Refining a nanobody against an MmcQ-like protein

The target is an MmcQ-like protein from Alphaproteobacteria. Its binding site combines helices with the loops that follow or precede them, and offers a hydrophobic patch bordered by charged side chains. The binder is a nanobody of 125 residues. Every structure here is computed, and every statement about binding rests on a prediction of interface quality, not on a measurement.

Target sequence: MPEAKEDYPFGPDVQVFKIKDKLFAILTKRQGTHRINLKCHPEEALILREIFKDVIPGYHMNKMHWNTVILNNSIPDEEIKRMIDRSYCLVVKKLKKKIREVLEIKHGHKKVFNSFSSPWV

Starting nanobody: QVQLVESGGGSVQAGGSLRLSCAASGSVSNIIFFGWFRQAPGKEREGVAALIPRLGSTYYANSVKGRFTVSLDNAKNTVYLQMNSLKPEDTALYYCAAARAKAGEILKPESYDYWGQGTQVTVSA

In silico complex, binder last:
């Protein structure tokens, strides 16, 4: 992800991912299992929770806009990658126009806006 | 209940293409996802591809990525599996499956409630 930055504000078991200081992913380790909190379109979030047992309302996050995904190999890797990409794009979409334009110039439209054509962004 | 009927199987040479069809009938409005599975003689049934209509998303086993495409025609309630660049290793009885409940693992047969009778695909060297 272009200009994504990671941080460990709560020790090694909690890894935070940001774009321009805006959170788009939190990776945690609980009871030997990794979990990732991702921003999600509210309608898609409800659908994903209905389909996948390992997608649940965001832990310690706004449950309308965030999911927690339990990473125990039950969800296809391609879906995990799509969820991460969509979370990134949702956050980038809310950045100020000038900041989005700088990101596009530096990294290219395709890399920054890969998921923007999705109905879920 | 839901009935699934596969068709389109046959024999082709390696490198060839086939399109399988799966016509769904009955209480189809309750189906959450569809899957294609295959079983070669002496082997366990394995997941090939899956589709979630409400998300429009598709999933593939690593062995078929880039060669197979799953799709749905909502008007006909028919799921397709387009198989390109076929290999002898793709020879198997192919099954269509449907699920009404949450999946633990979408490419695992245990996640599916309804099954077709199967259609044979044979790929010769």

Residues are numbered sequentially along each chain, without an antibody numbering scheme, and all replacements are in the binder. At the start, the binder's CDR1 and CDR2 loops cover target I47, L48, I51 and F52, while CDR3 runs past target I51, K53, S74 and P76. Binder R54 and framework K65 form salt bridges with target E50 and E78, respectively.

1. The first variant makes R100V and G104R in CDR3. R100 has no lasting target contact, and the G104 backbone hydrogen-bonds to target S74. Computed binding goes up, and both replacements are kept. V100 makes no lasting contact either, but R104 lies against target K53, D54 and S74 and forms a salt bridge with D54. Binder F33 also gains target I51, which binder L55 loses. The charge pairing may help, but neither replacement is isolated.

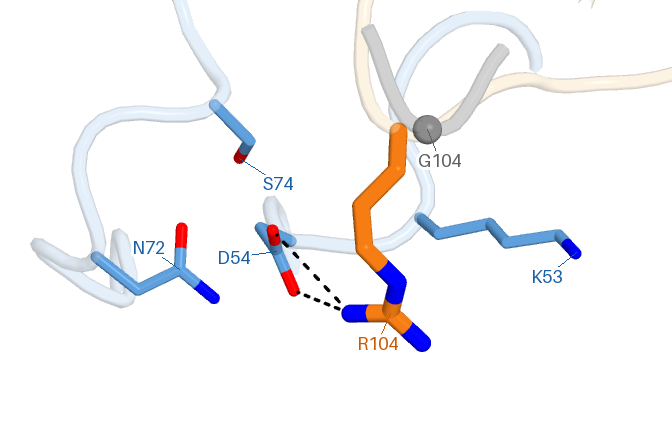
G104R near target K53, D54 and S74, with the old side chain gray, the new one orange and target residues blue. Each close-up shows one of several predicted models, with close polar atoms joined by dashes; the text goes by what most predictions agree on, which may be fewer bonds.

2. This variant combines I32G, Y59L, A103V and E105T. Binder I32 rests on target I51, Y59 covers target P76 and hydrogen-bonds to E79, the A103 backbone pairs with target I51 and K53, and E105 touches target S74. The set is predicted to be very harmful. No reliable binding arrangement emerges. Losing the isoleucine's packing or the tyrosine's ring and hydroxyl could be responsible.

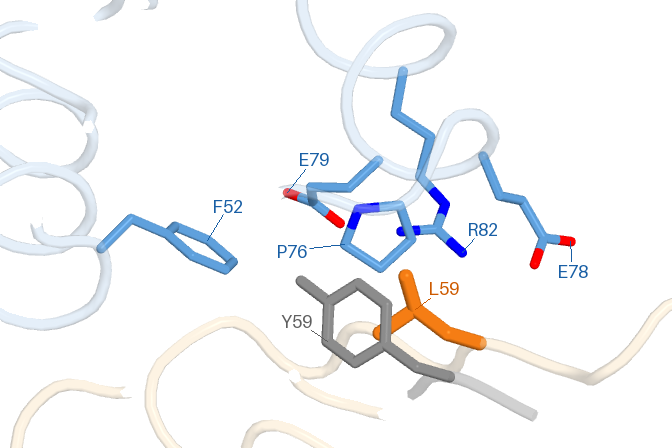
Y59L beside target P76, E78 and E79.

3. Y59K alone replaces the CDR2 tyrosine that meets target P76 and E79. Computed binding falls steeply, and the nanobody cannot be placed with confidence. Although lysine could pair with glutamate, its flexible chain is probably a poor substitute for a flat ring against proline.

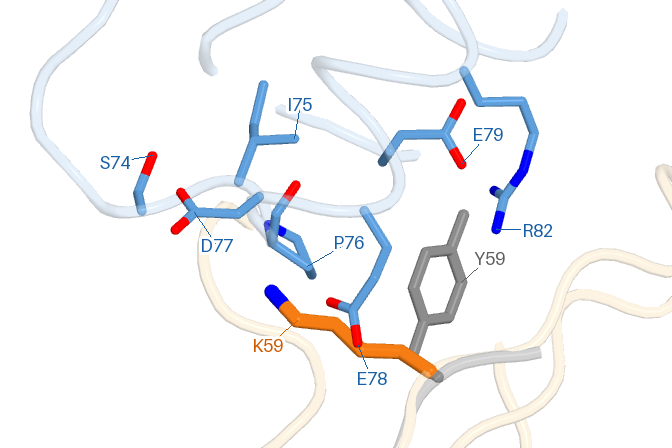
Y59K, laid onto the earlier design's pose, near target P76, E78 and E79.

4. Next come K102R, R104D, E105N and L107Y in CDR3. K102 lies along target E50, I51 and K53, R104 pairs with target D54, E105 touches target S74, and L107 has no stable contact. By the model, this variant is less likely to bind. Yet R102 and N105 hydrogen-bond to the backbones of target R49 and N73, D104 pairs with target K53, and Y107 reaches target P76 and E78. Binder F33 and I106 lose their packing on target I51 and F52, which may outweigh these polar gains.

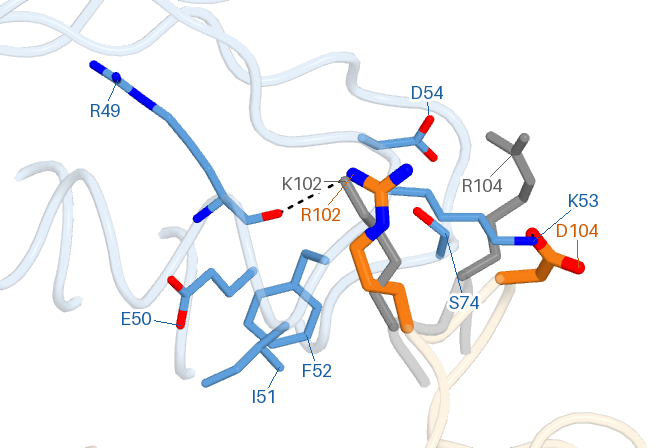
K102R and R104D near target R49, E50, K53 and D54.

5. I32L in CDR1 joins K102R, A103V and R104S. The old residues all meet the target stretch from E50 to D54, with A103 bonded through its backbone. The combination is predicted to be harmless, but brings no gain. V103 adds packing on target I51 and F52, and R102 adds backbone hydrogen bonds, while L32 only grazes the target and S104 gives up the salt bridge. Gains and losses may cancel.

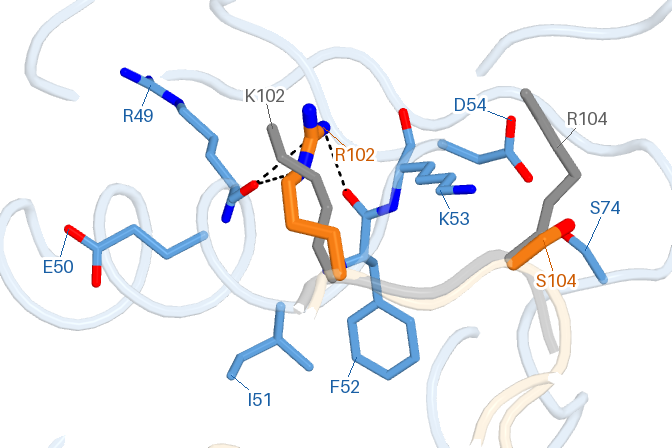
K102R and R104S alongside the target stretch from R49 to D54.

6. I52F, R54Y and L55F in CDR2 accompany A103P. Binder I52 contacts target I51 and F52, R54 pairs with target E50, L55 contacts target I47, L48 and W120, and A103 makes backbone hydrogen bonds. The variant is far less likely to bind, by the model, and has no dependable placement. The rings may crowd the patch, the salt bridge becomes impossible, and proline has no backbone NH to donate.

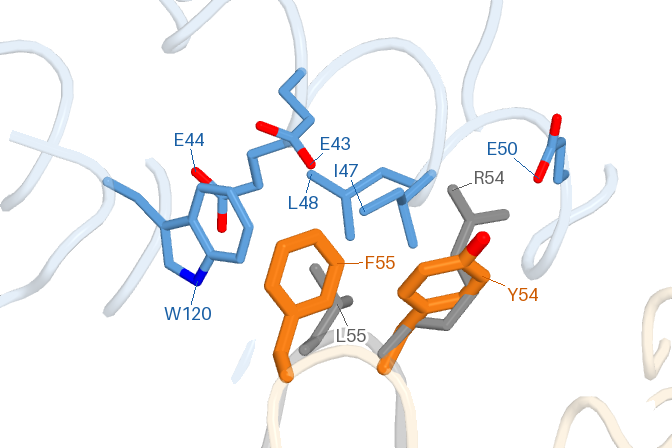
L55F and R54Y, laid onto the earlier design's pose, near target I47, L48, E50 and W120.

7. This variant makes F33A, R104S, E105N and L107Y. Binder F33 rests on target I51, R104 pairs with target D54, E105 touches target S74, and L107 is free of steady contacts. Computed binding goes down. N105 and Y107 make the same contacts as in variant 4, but A33 loses the target and S104 only brushes it. Binder I106 again leaves target F52, so weakened hydrophobic packing is a plausible cause.

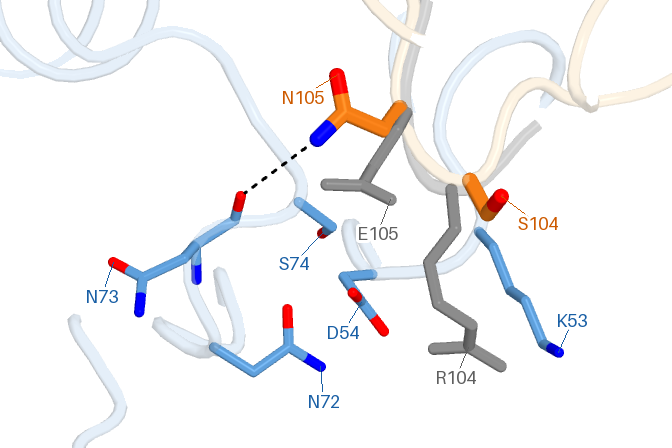
R104S and E105N near target D54, N73 and S74.

8. E105N is now made alone, at the CDR3 position touching target S74. It is predicted to be helpful and joins the best design so far. Asparagine touches the same serine, so the contacts do not explain the gain. The shorter side chain may simply fit better. Evidently a useful replacement can be hidden in an unfavorable combination, as in variants 4 and 7.

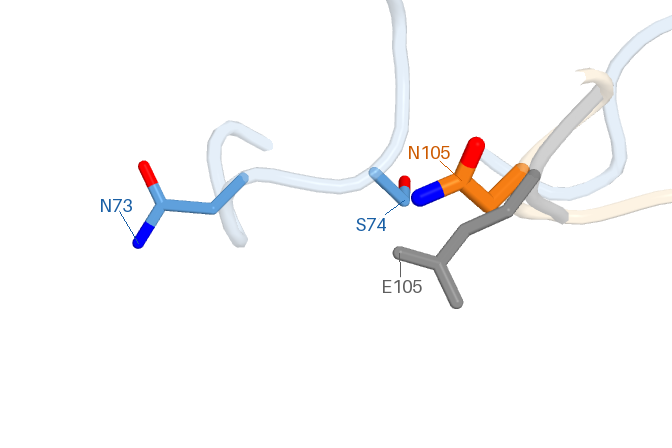
E105N beside target N73 and S74.

9. I106V shortens the CDR3 side chain that spans target F52 and P76. The model finds binding less likely. Valine keeps F52 but loses P76, suggesting that isoleucine's extra carbon provides useful reach.

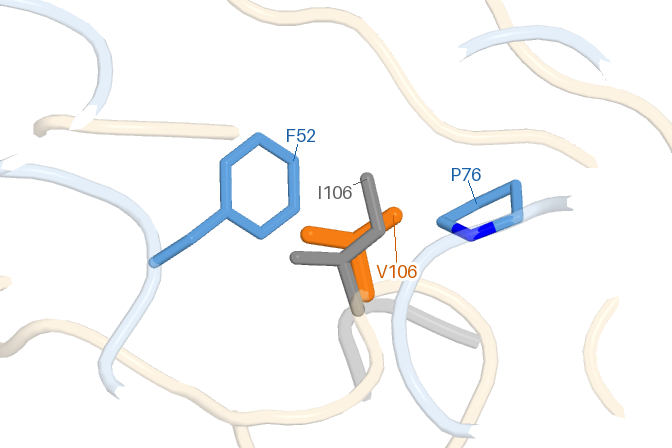
I106V with target F52 and P76.

10. I32V makes the same shortening in CDR1, against target I51. This replacement is predicted to be harmful. V32 still contacts I51, but binder F33 loses that contact and L55 gains it. The smaller side chain may unsettle the surrounding packing.

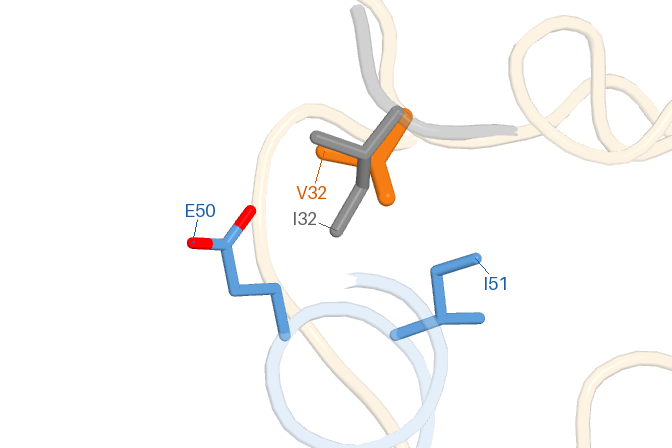
I32V beside target E50 and I51.

11. R104S replaces the arginine that lies on target K53, pairs with D54 and bonds through its backbone to S74. Computed binding holds steady, and arginine stays. Serine makes only glancing contacts, so the salt bridge appears dispensable here and is a doubtful explanation for the gain in variant 1.

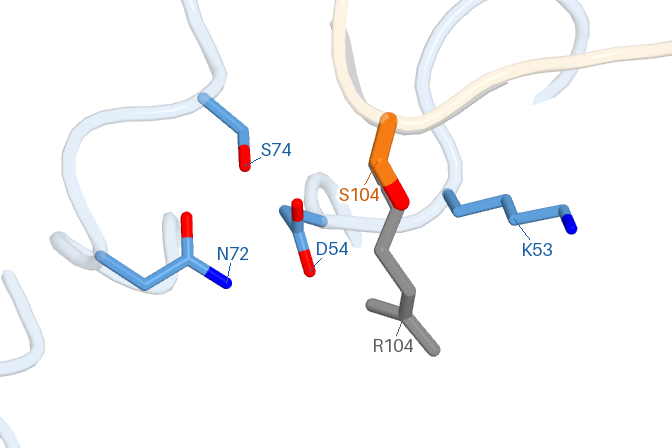
R104S near target K53, D54 and S74.

12. S57Y in CDR2 is paired with I106V. Binder S57 only skims target E79 and R82, while I106 spans target F52 and P76. Together they are predicted to be neutral. Y57 settles against E79 and R82 and hydrogen-bonds to target E44 and R86, while V106 loses P76. Since I106V alone is unfavorable, the tyrosine probably compensates.

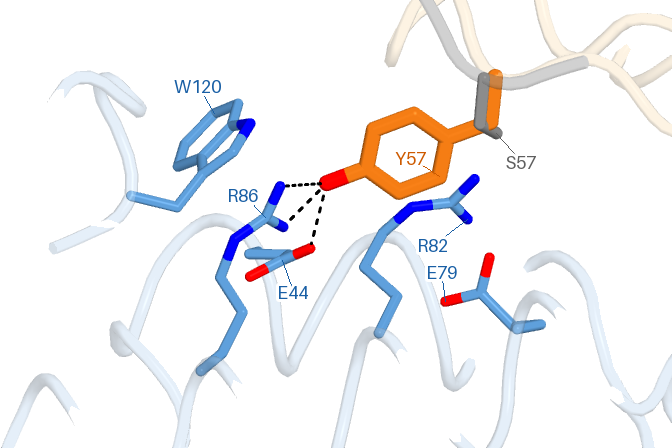
S57Y among target E44, E79, R82 and R86.

13. S57Y now comes with L107Y, replacing the serine near target E79 and R82 and a leucine with no lasting contact. Computed binding is essentially unchanged, so neither is adopted. Y57 repeats its contacts and Y107 rests on target P76. A larger interface does not automatically improve the prediction.

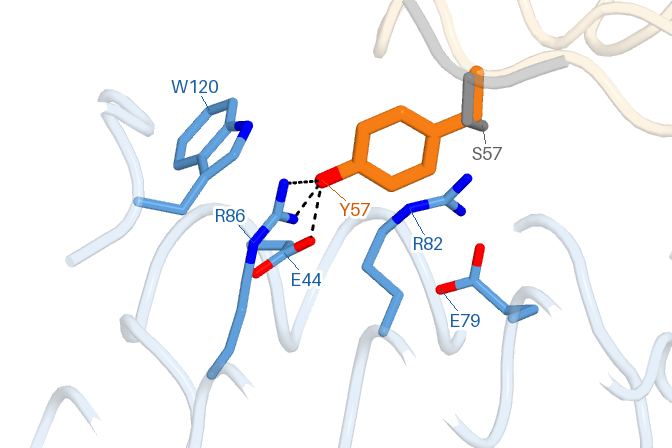
S57Y with target E44, E79, R82 and R86.

14. I106V and L107Y alter the isoleucine on target F52 and P76 and its unengaged neighbor. The pair lowers computed binding. Both new residues contact P76, but position 106 loses F52, and binder F33 loses target I51. Valine again seems too short to span both partners, and Y107 does not make up for it.

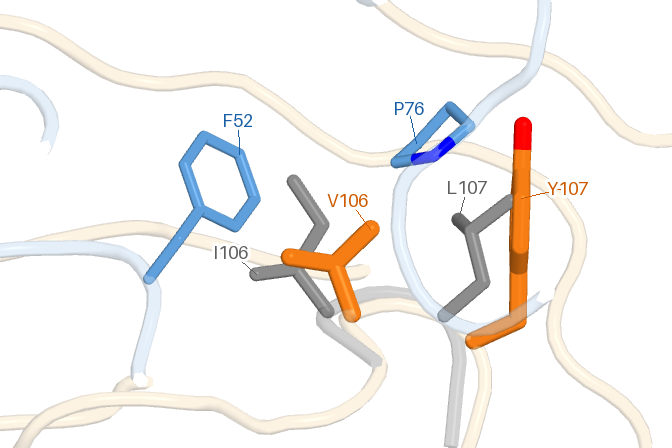
I106V and L107Y near target F52 and P76.

15. N105D puts a negative charge back at the position touching target S74. The replacement is predicted to be harmless, with no gain, and asparagine stays. Aspartate keeps the contact. Its similar size suggests that the benefit of E105N comes from shortening the side chain more than from removing charge.

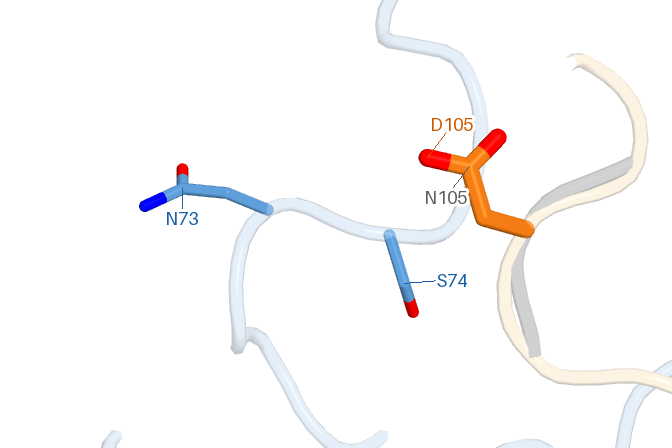
N105D beside target N73 and S74.

16. This variant combines F33V, S57Y, A103V and L107Y. Binder F33 rests on target I51, S57 skims target E79 and R82, the A103 backbone pairs with target I51 and K53, and L107 has no steady partner. Binding becomes more likely, by the model, and all four are kept. The tyrosines repeat their contacts from variant 13, and V33 only grazes I51. V103 preserves the backbone bonds and adds packing on target I51 and F52. That packing is a plausible source of the gain, though A103V cannot be separated from F33V or from cooperation with the tyrosines.

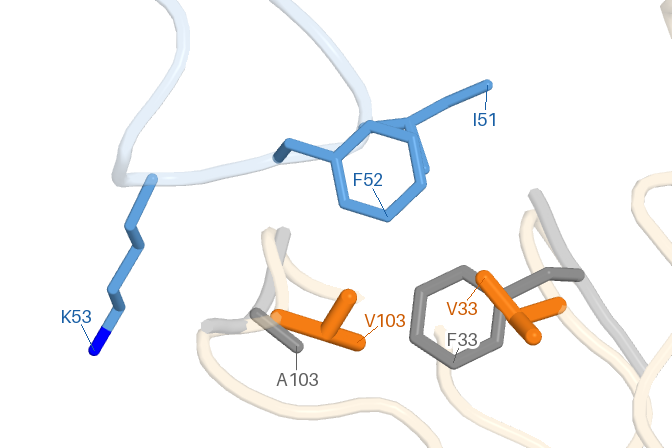
A103V and F33V near target I51, F52 and K53.

17. I52D and K102N follow. Binder I52 sits on target I51 and F52, and K102 runs along target E50, I51 and K53 while hydrogen-bonding to the R49 backbone. Computed binding drops sharply. D52 loses target F52, N102 loses target R49 and E50, and binder V103 no longer packs on I51. Placing a carboxylate against a hydrophobic patch is probably costly, and asparagine lacks lysine's reach and charge.

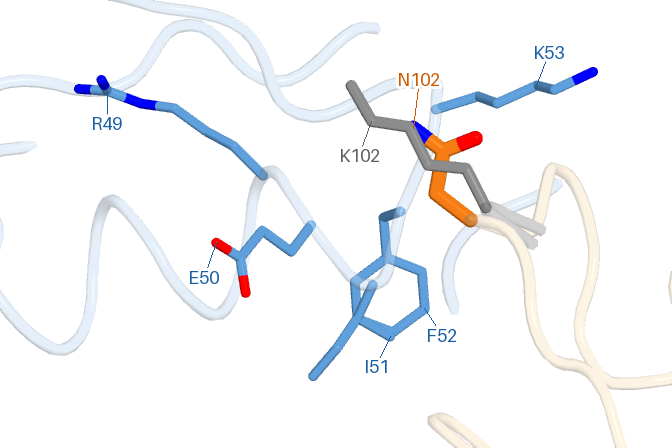
K102N alongside the target stretch from R49 to K53.

18. Y59H and N105F replace the tyrosine on target P76 and E79 and the asparagine on target S74. The pair is predicted to be harmful. Both new residues keep those contacts, but binder R104 loses its backbone bond to S74 and Y107 leaves P76. The bulky phenylalanine may displace CDR3, although the smaller histidine ring could also contribute.

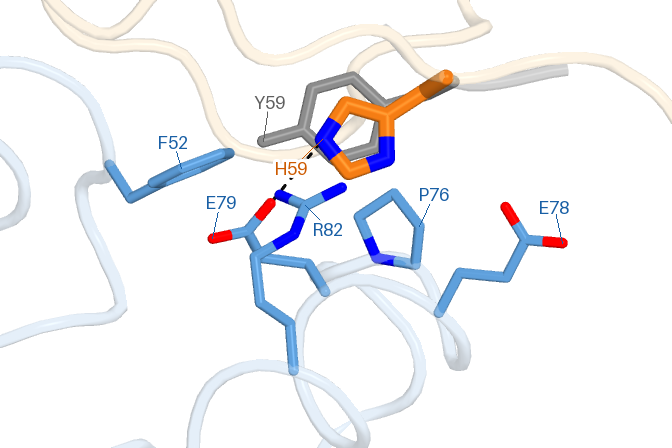
Y59H beside target P76, E78 and E79.

The best design overall is variant 16, carrying F33V, S57Y, R100V, A103V, G104R, E105N and L107Y. It is predicted to bind far better than the starting nanobody, with moderate confidence in the modelled interface.

Final nanobody: QVQLVESGGGSVQAGGSLRLSCAASGSVSNIIVFGWFRQAPGKEREGVAALIPRLGYTYYANSVKGRFTVSLDNAKNTVYLQMNSLKPEDTALYYCAAAVAKVRNIYKPESYDYWGQGTQVTVSA

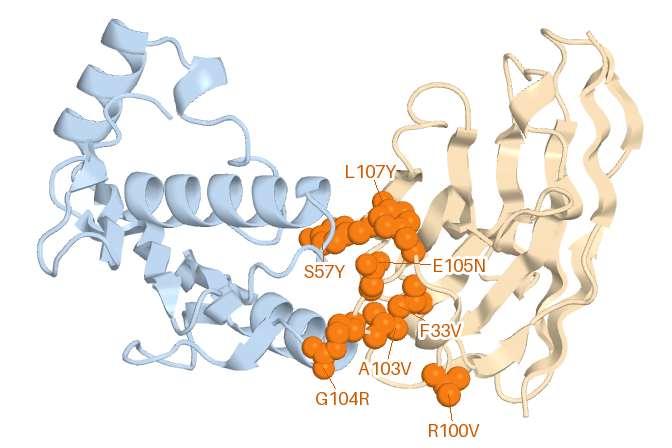
The final complex, with the target pale blue, the binder pale orange and side chains that differ from the start shown as orange spheres.

The predictions favor close hydrophobic packing around target I47, L48, I51, F52 and P76. In the binder, this means isoleucine at 32, 52 and 106, leucine at 55, and valine at 103 with its backbone free to hydrogen-bond. Tyrosine suits position 59, against target P76 and E79. Tyrosines at 57 and 107 extend the interface, though they bring no predicted gain as a pair on their own.

At the polar border, the favored design keeps long basic side chains at binder 54 and 102, near target E50, and a short polar residue at 105, against target S74. Position 104 accepts arginine or serine. The predictions argue against shortening binder I32 or I106 and against lysine at 59. With less certainty, because these come only in combinations, they also disfavor charge at 52, proline at 103, bulk at 105 and aromatic rings crowded into 52, 54 and 55.